The target was a bacterial protein annotated as a putative pterin-4-alpha-carbinolamine dehydratase.

Target sequence: MPETLNPQQFNDLDNWDVDEKGQKISRSFKFKDFKEAWAFMSKCADYAEKMDHHPEWSNVYNKVEVTLTTHDAGGLTQKDLHLAQAMNSFSG

Starting nanobody (VHH), numbered sequentially: QVQLVESGGGLVQPGGRLRLSCAASGFTLSKYLVQWYRQSPGTERELVAAIFPDNDDTDYGDSVKGRFTISRDNAKTTVYLEMNSLKPEDTATYYCSAIEGFSQYWGRGTQVTVSS

Computed backbone of the complex, before any changes:
């Protein structure tokens, strides 16, 4: 089981919200159109698959809603932090 | 013009070490997510390591964790992959990639061969 991280370790992570229990982080991304949203999701999916850590997410047209948590750990882990950092890099 | 050039590949015996470099031409990598990938003939490209912008935090694929280290130089123009305890399974062409938003740049690759 990976170790959970303290919610404060996510304080420097741009534009992500930590839930009240410190167990999940979430962010809304908005793009120019569906094409850009899909391109973003495709890059995220490739990273997620290769690093074996996957988001809970949804897409409506140009918006992507993302929630990250590590179910097996019951909270936030370094995998959540790294996937969020990757998503920030892919979104611009 | 953004260009990436990999170097440092070669032939090494099992258990050996190599250091790969990914050098940016005409820009710094400070705001880029830089990744190393590898690919053997007939296989899908594998993500080996990543170094994140701003804080230089790192992530690794399971097959190389503990053996490989990614780092960025102080001038932030070069990213390194230190490869230790090399195995025949590490034989591949290694590529670096730099990502910012919708821009992604690739180098041409450098060959690493681990063989007795």
């Amino acid at each position: 089981m990976p170790e959970t991280l303290n919610p404060q370790q996510f304080n420097d992570l741009d534009n992500w919200d930590v839930d009240e229990k410190g167990q999940k982080i979430s962010r809304s991304f908005k793009f120019k159109d569906f094409k850009e949203a899909w391109a973003f999701m495709s890059k995220c999916a490739d990273y997620a698959e290769k690093m074996d850590h996957h988001p809970e997410w949804s897409n409506v047209y140009n918006k992507v809603e993302v929630t990250l948590t590590t179910h097996d750990a019951g909270g936030l882990t370094q995998k959540d932090l790294h996937l969020a950092q990757a998503m920030n890099s892919f979104s611009g | 013009q953004v260009q990436l050039v990999e170097s440092g590949g070669g032939l090494v015996q099992p258990g050996g070490r190599l250091r790969l470099s990914c050098a940016a031409s005409g820009f710094t990598l400070s705001k880029y997510l830089v990744q190393w990938y590898r690919q053997s003939p007939g296989t899908e490209r594998e993500l080996v390591a990543a170094i994140f912008p701003d804080n230089d935090d790192t992530d690794y694929g399971d097959s190389v964790k503990g053996r490989f280290t990614i780092s960025r130089d102080n001038a932030k123009t070069t990213v390194y992959l230190e490869m230790n305890s090399l195995k025949p399974e590490d034989t591949a062409t290694y590529y670096c990639s730099a990502i910012e938003g919708f821009s992604q740049y690739w180098g041409r690759g450098t060959q690493v061969t681990v063989s007795s």

All structures and outcomes described here came from computation, and no affinity was measured.

## Mutant 1: S103Y

With S103Y in CDR3, the binder was predicted to bind the target far more loosely than the starting design. The serine had only grazed K43, on a target helix. With tyrosine in its place, the complex could not be modelled reliably. A large aromatic ring may have crowded this edge of the interface or disturbed the loop, though neither effect could be seen directly. The starting sequence remained the working design.

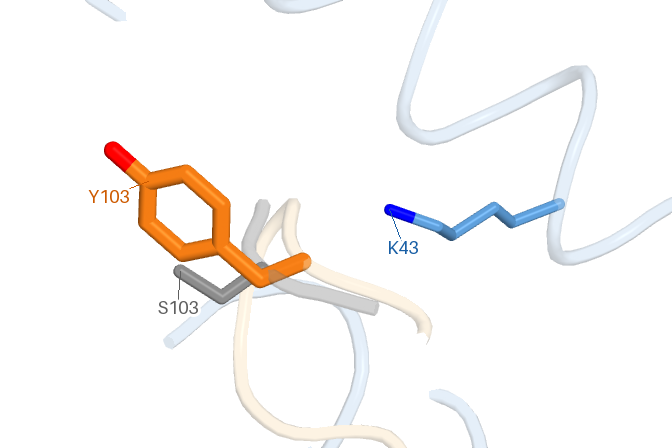
S103Y beside target K43, with the old side chain in gray, the new one in orange and the target's residues in blue. Here and below, any dashes link polar atoms that lie close in one sampled model; some don't hold up in repeat predictions, and the text doesn't count them.

## Mutant 2: F52L and G101D

When F52L and G101D were made together, predicted binding fell steeply. In CDR2, F52 had rested against the target's helical residues H82, Q85 and A86. In CDR3, G101 had used its backbone to form hydrogen bonds with target K43 and with the backbone of target S89.

The mutant had no dependable binding geometry. Leucine lacks the broad, flat face of phenylalanine, and aspartate puts a charged side chain where the main chain approached the target closely. Either could have been responsible, and both were discarded.

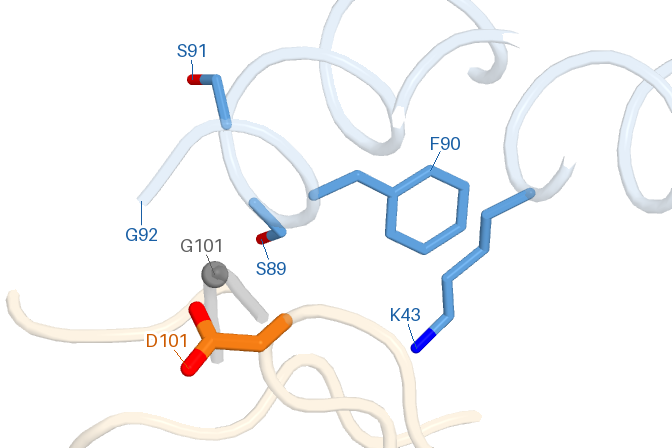
G101D with target K43, S89, F90, S91 and G92.

## Mutant 3: D56G and E100R

In terms of predicted binding, the pair D56G and E100R was an improvement over the working design. Position 56 in CDR2 had no persistent contact with the target as either residue, and position 100 in CDR3 only brushed target S89 before and after.

The differences appeared elsewhere. The binder's framework residue Y37 gained a hydrogen bond to target D46 and its F52 came against target Y47, while its D57 lost a hydrogen bond to target H82. Removing acidic groups, adding a basic one or loosening CDR2 may have let the binder settle differently, but neither mutation could be credited alone. Both entered the working design.

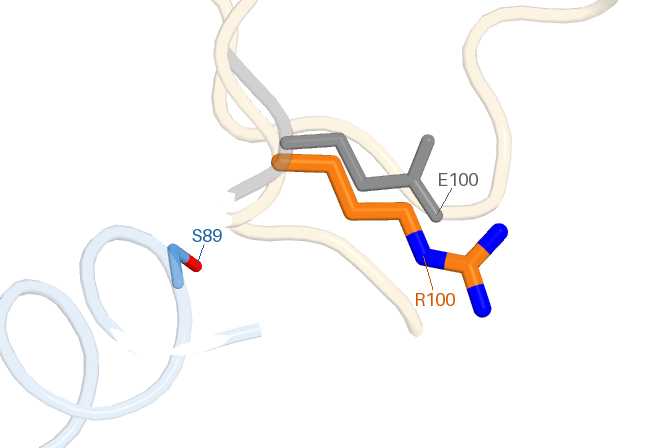
E100R beside target S89.

## Mutant 4: F102R and S103T

The mutant carrying F102R and S103T, both in CDR3, was predicted to bind more tightly than the working design. F102 had lain against target F31 and E36. Arginine gave up the F31 contact but stayed against E36 and formed a salt bridge with it, pairing a positive charge with a carboxylate that had previously faced a nonpolar ring.

Neither serine nor threonine at 103 touched the target consistently in this comparison. The salt bridge was therefore the more visible explanation, although a contribution from threonine could not be excluded. Both mutations were carried forward.

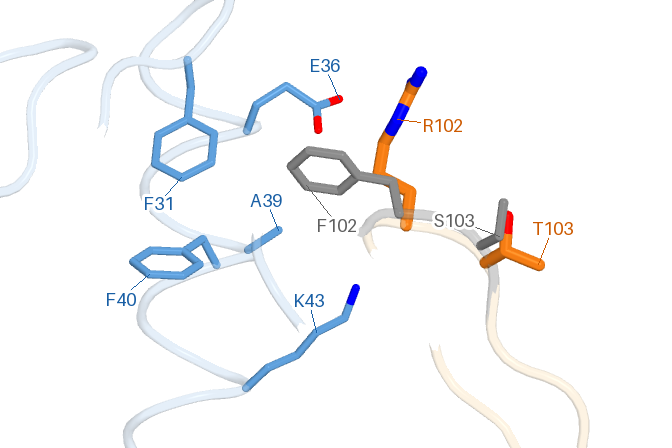
F102R and S103T with target F31, E36, A39, F40 and K43.

## Mutant 5: R102N

When R102N was introduced, computed binding went up. The salt bridge to target E36 gave way to hydrogen bonds with both E36 and target K43.

An asparagine amide can donate a hydrogen bond to a carboxylate and accept one from a lysine. That plausibly suited a patch bearing both charges better than arginine, which complements one and repels the other. The shorter side chain also has less freedom to lose on binding. N102 became part of the working design.

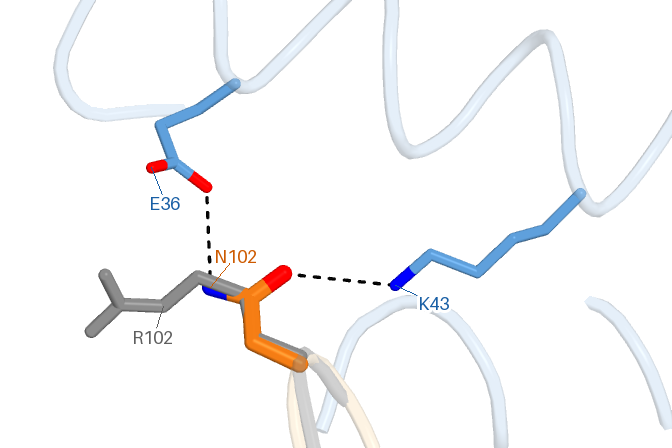
R102N with target E36 and K43.

## Mutant 6: F52L and D59E

Combining F52L with D59E was a large step backward in predicted binding. F52 had covered target H82, Q85 and A86. Binder D59, also in CDR2, had formed hydrogen bonds to target Y47 and H82 while fitting against M51 and H82.

No reliable arrangement of the complex emerged. Glutamate keeps the charge of aspartate but holds it farther out, which can spoil closely fitted hydrogen bonds. However, F52L had also been present in the unfavorable second mutant and might have explained this loss by itself. Neither mutation was kept.

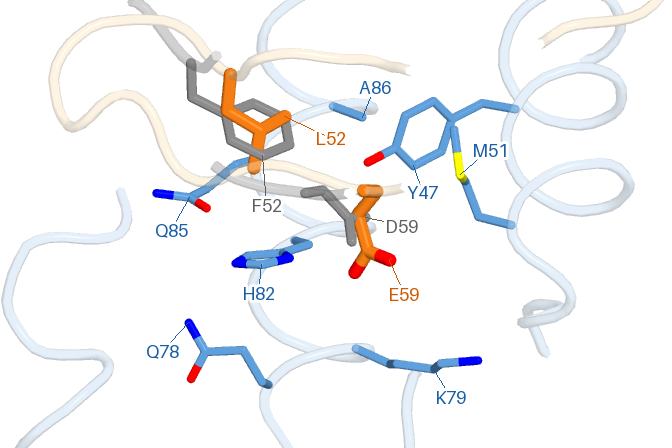
D59E and F52L with target Y47, M51, H82, Q85 and A86 among the surrounding residues.

## Mutant 7: L29I and L33M

With the CDR1 mutations L29I and L33M, the binder was expected to hold the target much more loosely. Position 29 had no lasting target contact in either form. L33 had nestled against target A86, S89 and F90, and methionine preserved these contacts while also reaching target Y47.

The contacts thus did not explain the loss. Flexible methionine may have fitted less well than leucine, or the altered branching at 29 may have disturbed the loop's internal packing. The working design kept both leucines.

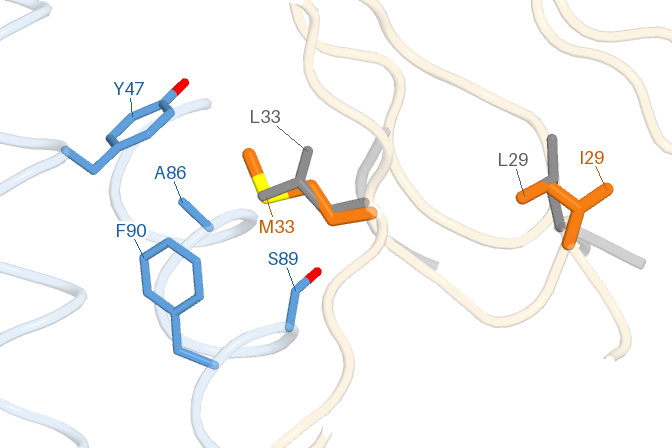
L33M and L29I with target Y47, A86, S89 and F90.

## Mutant 8: F52A

When F52A was made alone, predicted binding dropped sharply. Alanine removed the ring that had lain over target H82, Q85 and A86, and the binder could no longer be placed with confidence. A methyl group presumably left much of that helical surface uncovered. This mutant isolated the importance of position 52, and the phenylalanine was retained.

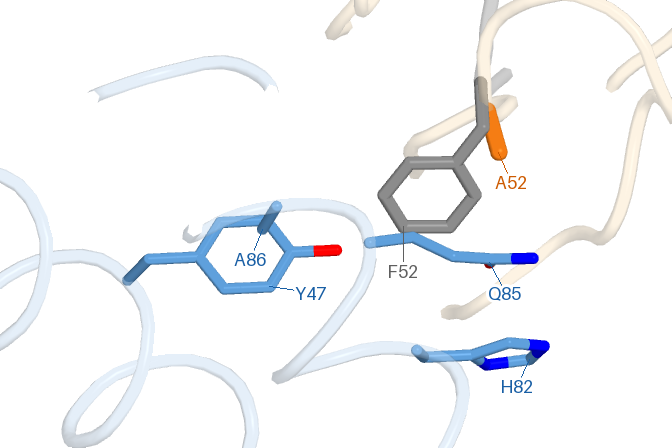
F52A with target Y47, H82, Q85 and A86.

## Mutant 9: D57A and I99V

In predicted binding, D57A with I99V represented a major setback from the working design. At this stage D57 in CDR2 made only glancing contact with target L81, H82 and Q85, and alanine kept just a light touch on Q85. In CDR3, I99 sat against target K43 and F90, as did the valine that replaced it.

Such modest differences did not readily account for the size of the loss. Both mutations trimmed a side chain, one removing a polar group and the other a little hydrophobic bulk, and their effects could not be separated. Both were dropped.

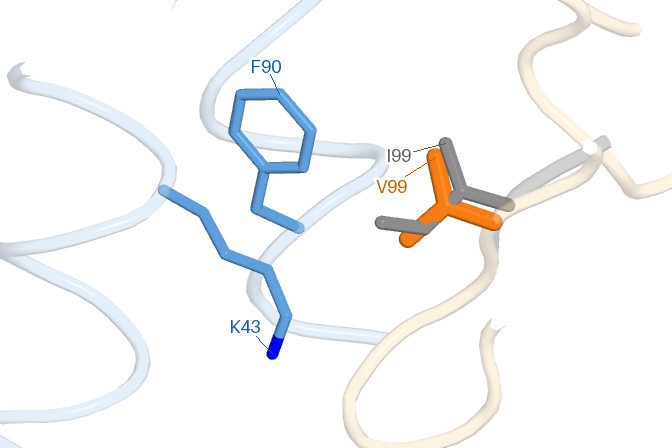
I99V with target K43 and F90.

## Mutant 10: G101S

The G101S mutant was predicted to bind far more weakly than the working design. Serine maintained the backbone hydrogen bond to the main chain of target S89, but the one to target K43 disappeared.

Glycine can adopt backbone angles and enter spaces that are unfavorable to other residues. Even a small side chain may therefore have shifted CDR3 enough to prevent it from engaging both partners, an interpretation also consistent with the earlier mutant containing G101D. Glycine stayed in the working design.

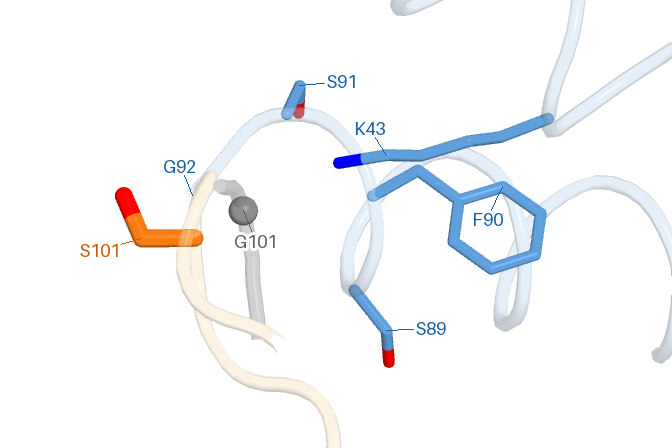
G101S with target K43, S89, F90, S91 and G92.

## Mutant 11: N55F

When N55F was placed in CDR2, modelled binding declined steeply. Asparagine had formed a hydrogen bond with target Q85, whereas phenylalanine lay against target D12. The exchange removed a polar partner from a glutamine and set a nonpolar ring beside an aspartate, probably a poor bargain at this polar site. N55 was retained.

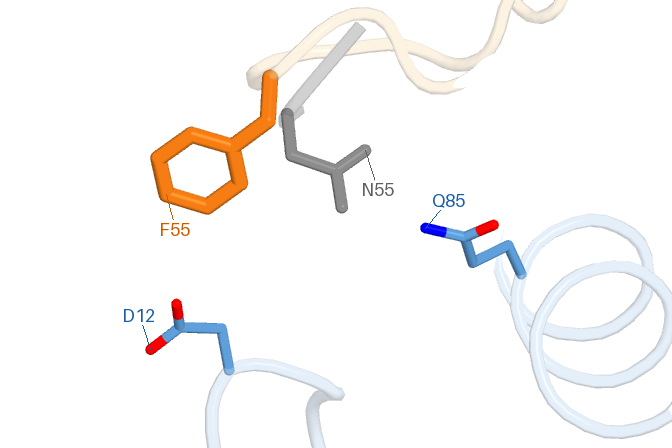
N55F with target D12 and Q85.

## Mutant 12: D54G

In terms of predicted binding, D54G was an advance on the working design. Neither residue at this CDR2 position made sustained contact with the target, so direct interactions offered no explanation.

Glycine may have eased the turn of the loop, or losing the carboxylate may have reduced repulsion from nearby acidic target residues such as D14. The change resembled D56G, but here the benefit could be assigned to a single mutation. G54 joined the working design.

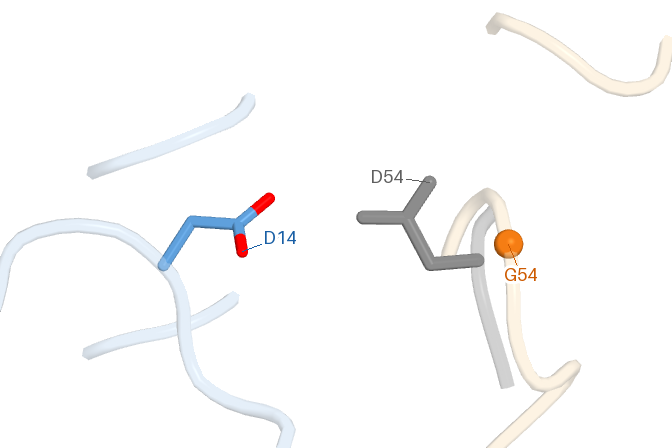
D54G with target D14.

## Mutant 13: F52Y and G101L

With F52Y and G101L together, the binder was predicted to bind much less tightly. These mutations altered both the ring lying on target H82, Q85 and A86 and the glycine whose backbone bonded to target K43 and S89. The resulting complex was too uncertain to interpret.

Tyrosine adds a hydroxyl that needs room and a polar partner, while leucine adds considerable bulk. Given the response to G101S, the leucine could have sufficed for the loss, leaving the effect of tyrosine unresolved. Neither was adopted.

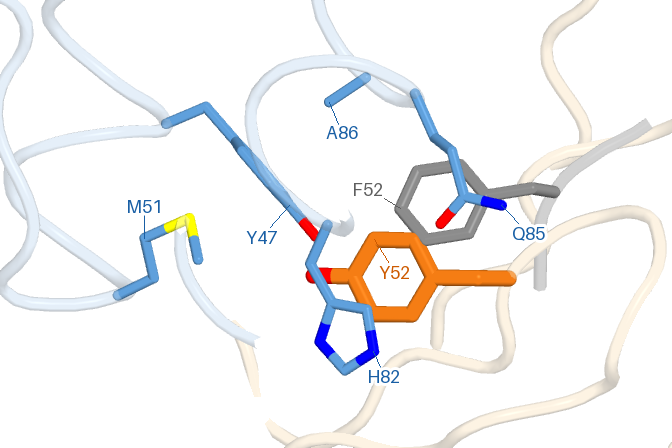
F52Y with target Y47, M51, H82, Q85 and A86.

## Mutant 14: D57Y

When D57Y was introduced, predicted binding went down by a wide margin. In the working design as it now stood, D57 formed hydrogen bonds with target H82 and Q85. With tyrosine, no trustworthy placement of the binder was found.

A large ring probably could not reproduce the interactions of a compact carboxylate. Together with the mutant containing D57A, this suggested a preference for a short polar side chain, even though the contacts of D57 had varied between designs. The aspartate was kept.

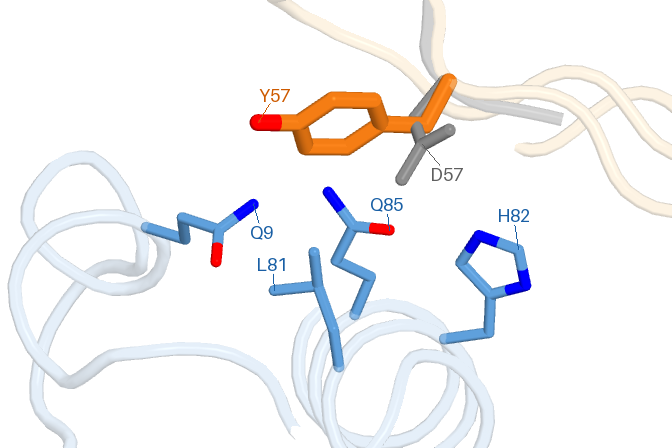
D57Y with target Q9, L81, H82 and Q85.

## Mutant 15: G101L

On its own, G101L was a large step back in predicted binding. Glycine's backbone had bonded to target K43 and S89, and the leucine mutant gave no well-defined complex. The branched side chain probably could not be accommodated where CDR3 met the end of the target helix. This mutation was thus sufficient for a severe predicted loss without F52Y, and it was discarded.

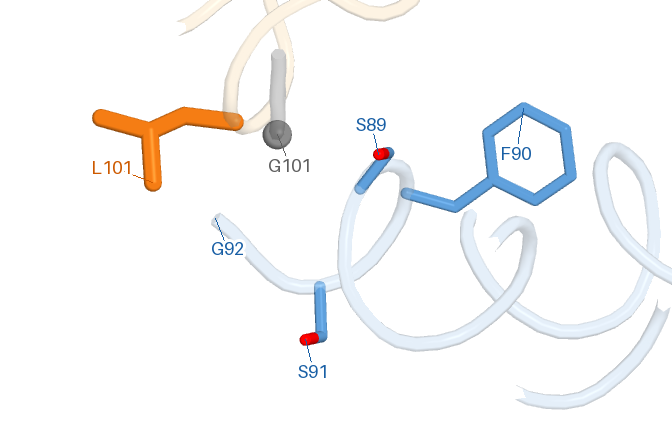
G101L laid onto the earlier design's pose, with target S89, F90, S91 and G92.

## Mutant 16: R100L

The R100L mutant was expected to bind far more loosely than the working design. Arginine had only skimmed target S89 and G92, yet with leucine the binder's position became uncertain.

Those slight contacts did not explain so large an effect. Glutamate and arginine had both supported a modelled complex, so this peripheral CDR3 position may have favored a long, water-compatible side chain over a hydrophobic one. R100 remained.

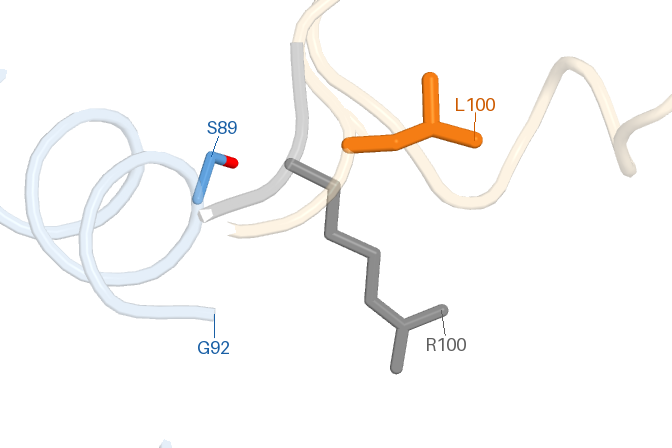
R100L with target S89 and G92.

## The resulting design

The best design overall was mutant 12, which differed from the start by D54G, D56G, E100R, F102N and S103T. It was predicted to bind far better than the starting nanobody, with a confidently modelled interface.

Final sequence: QVQLVESGGGLVQPGGRLRLSCAASGFTLSKYLVQWYRQSPGTERELVAAIFPGNGDTDYGDSVKGRFTISRDNAKTTVYLEMNSLKPEDTATYYCSAIRGNTQYWGRGTQVTVSS

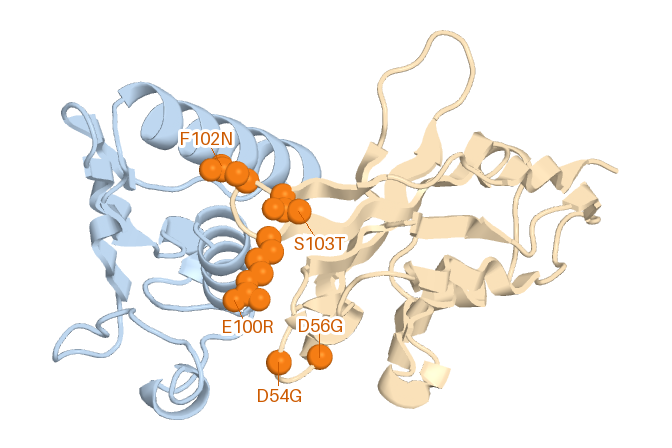
The whole final complex, with the target in pale blue, the binder in pale orange and the side chains that differ from the start as orange spheres.

## What the target favored

The predictions favored preserving a hydrophobic core against the target's helices. Binder F52 covered target H82, Q85 and A86, binder L33 met A86, S89 and F90, and binder I99 met K43 and F90. The framework residues Y37 and L47, never varied, lay against target K50, with L47 also touching target Y47 and M51.

Around this core, the models favored short polar groups and close backbone contact. Binder D57 and D59, with the backbone of T58, formed hydrogen bonds to target H82, while D57 also reached Q85 and D59 reached Y47. Binder G101 bonded to target K43 and S89 and tolerated none of the replacements tried. At binder position 102, asparagine was preferred to arginine, although only its hydrogen bond to target E36 persisted in the final model. Away from firm contact, glycine was favored at binder position 54, and G56, R100 and T103 arrived in beneficial pairs.

The predictions argued against removing the binder's ring at 52, adding a side chain at 101, placing leucine at 100, or putting aromatic residues at 55, 57 or 103. Conservative changes at 29, 33, 59 and 99 appeared only in unfavorable pairs, so they called for caution without being individually ruled out.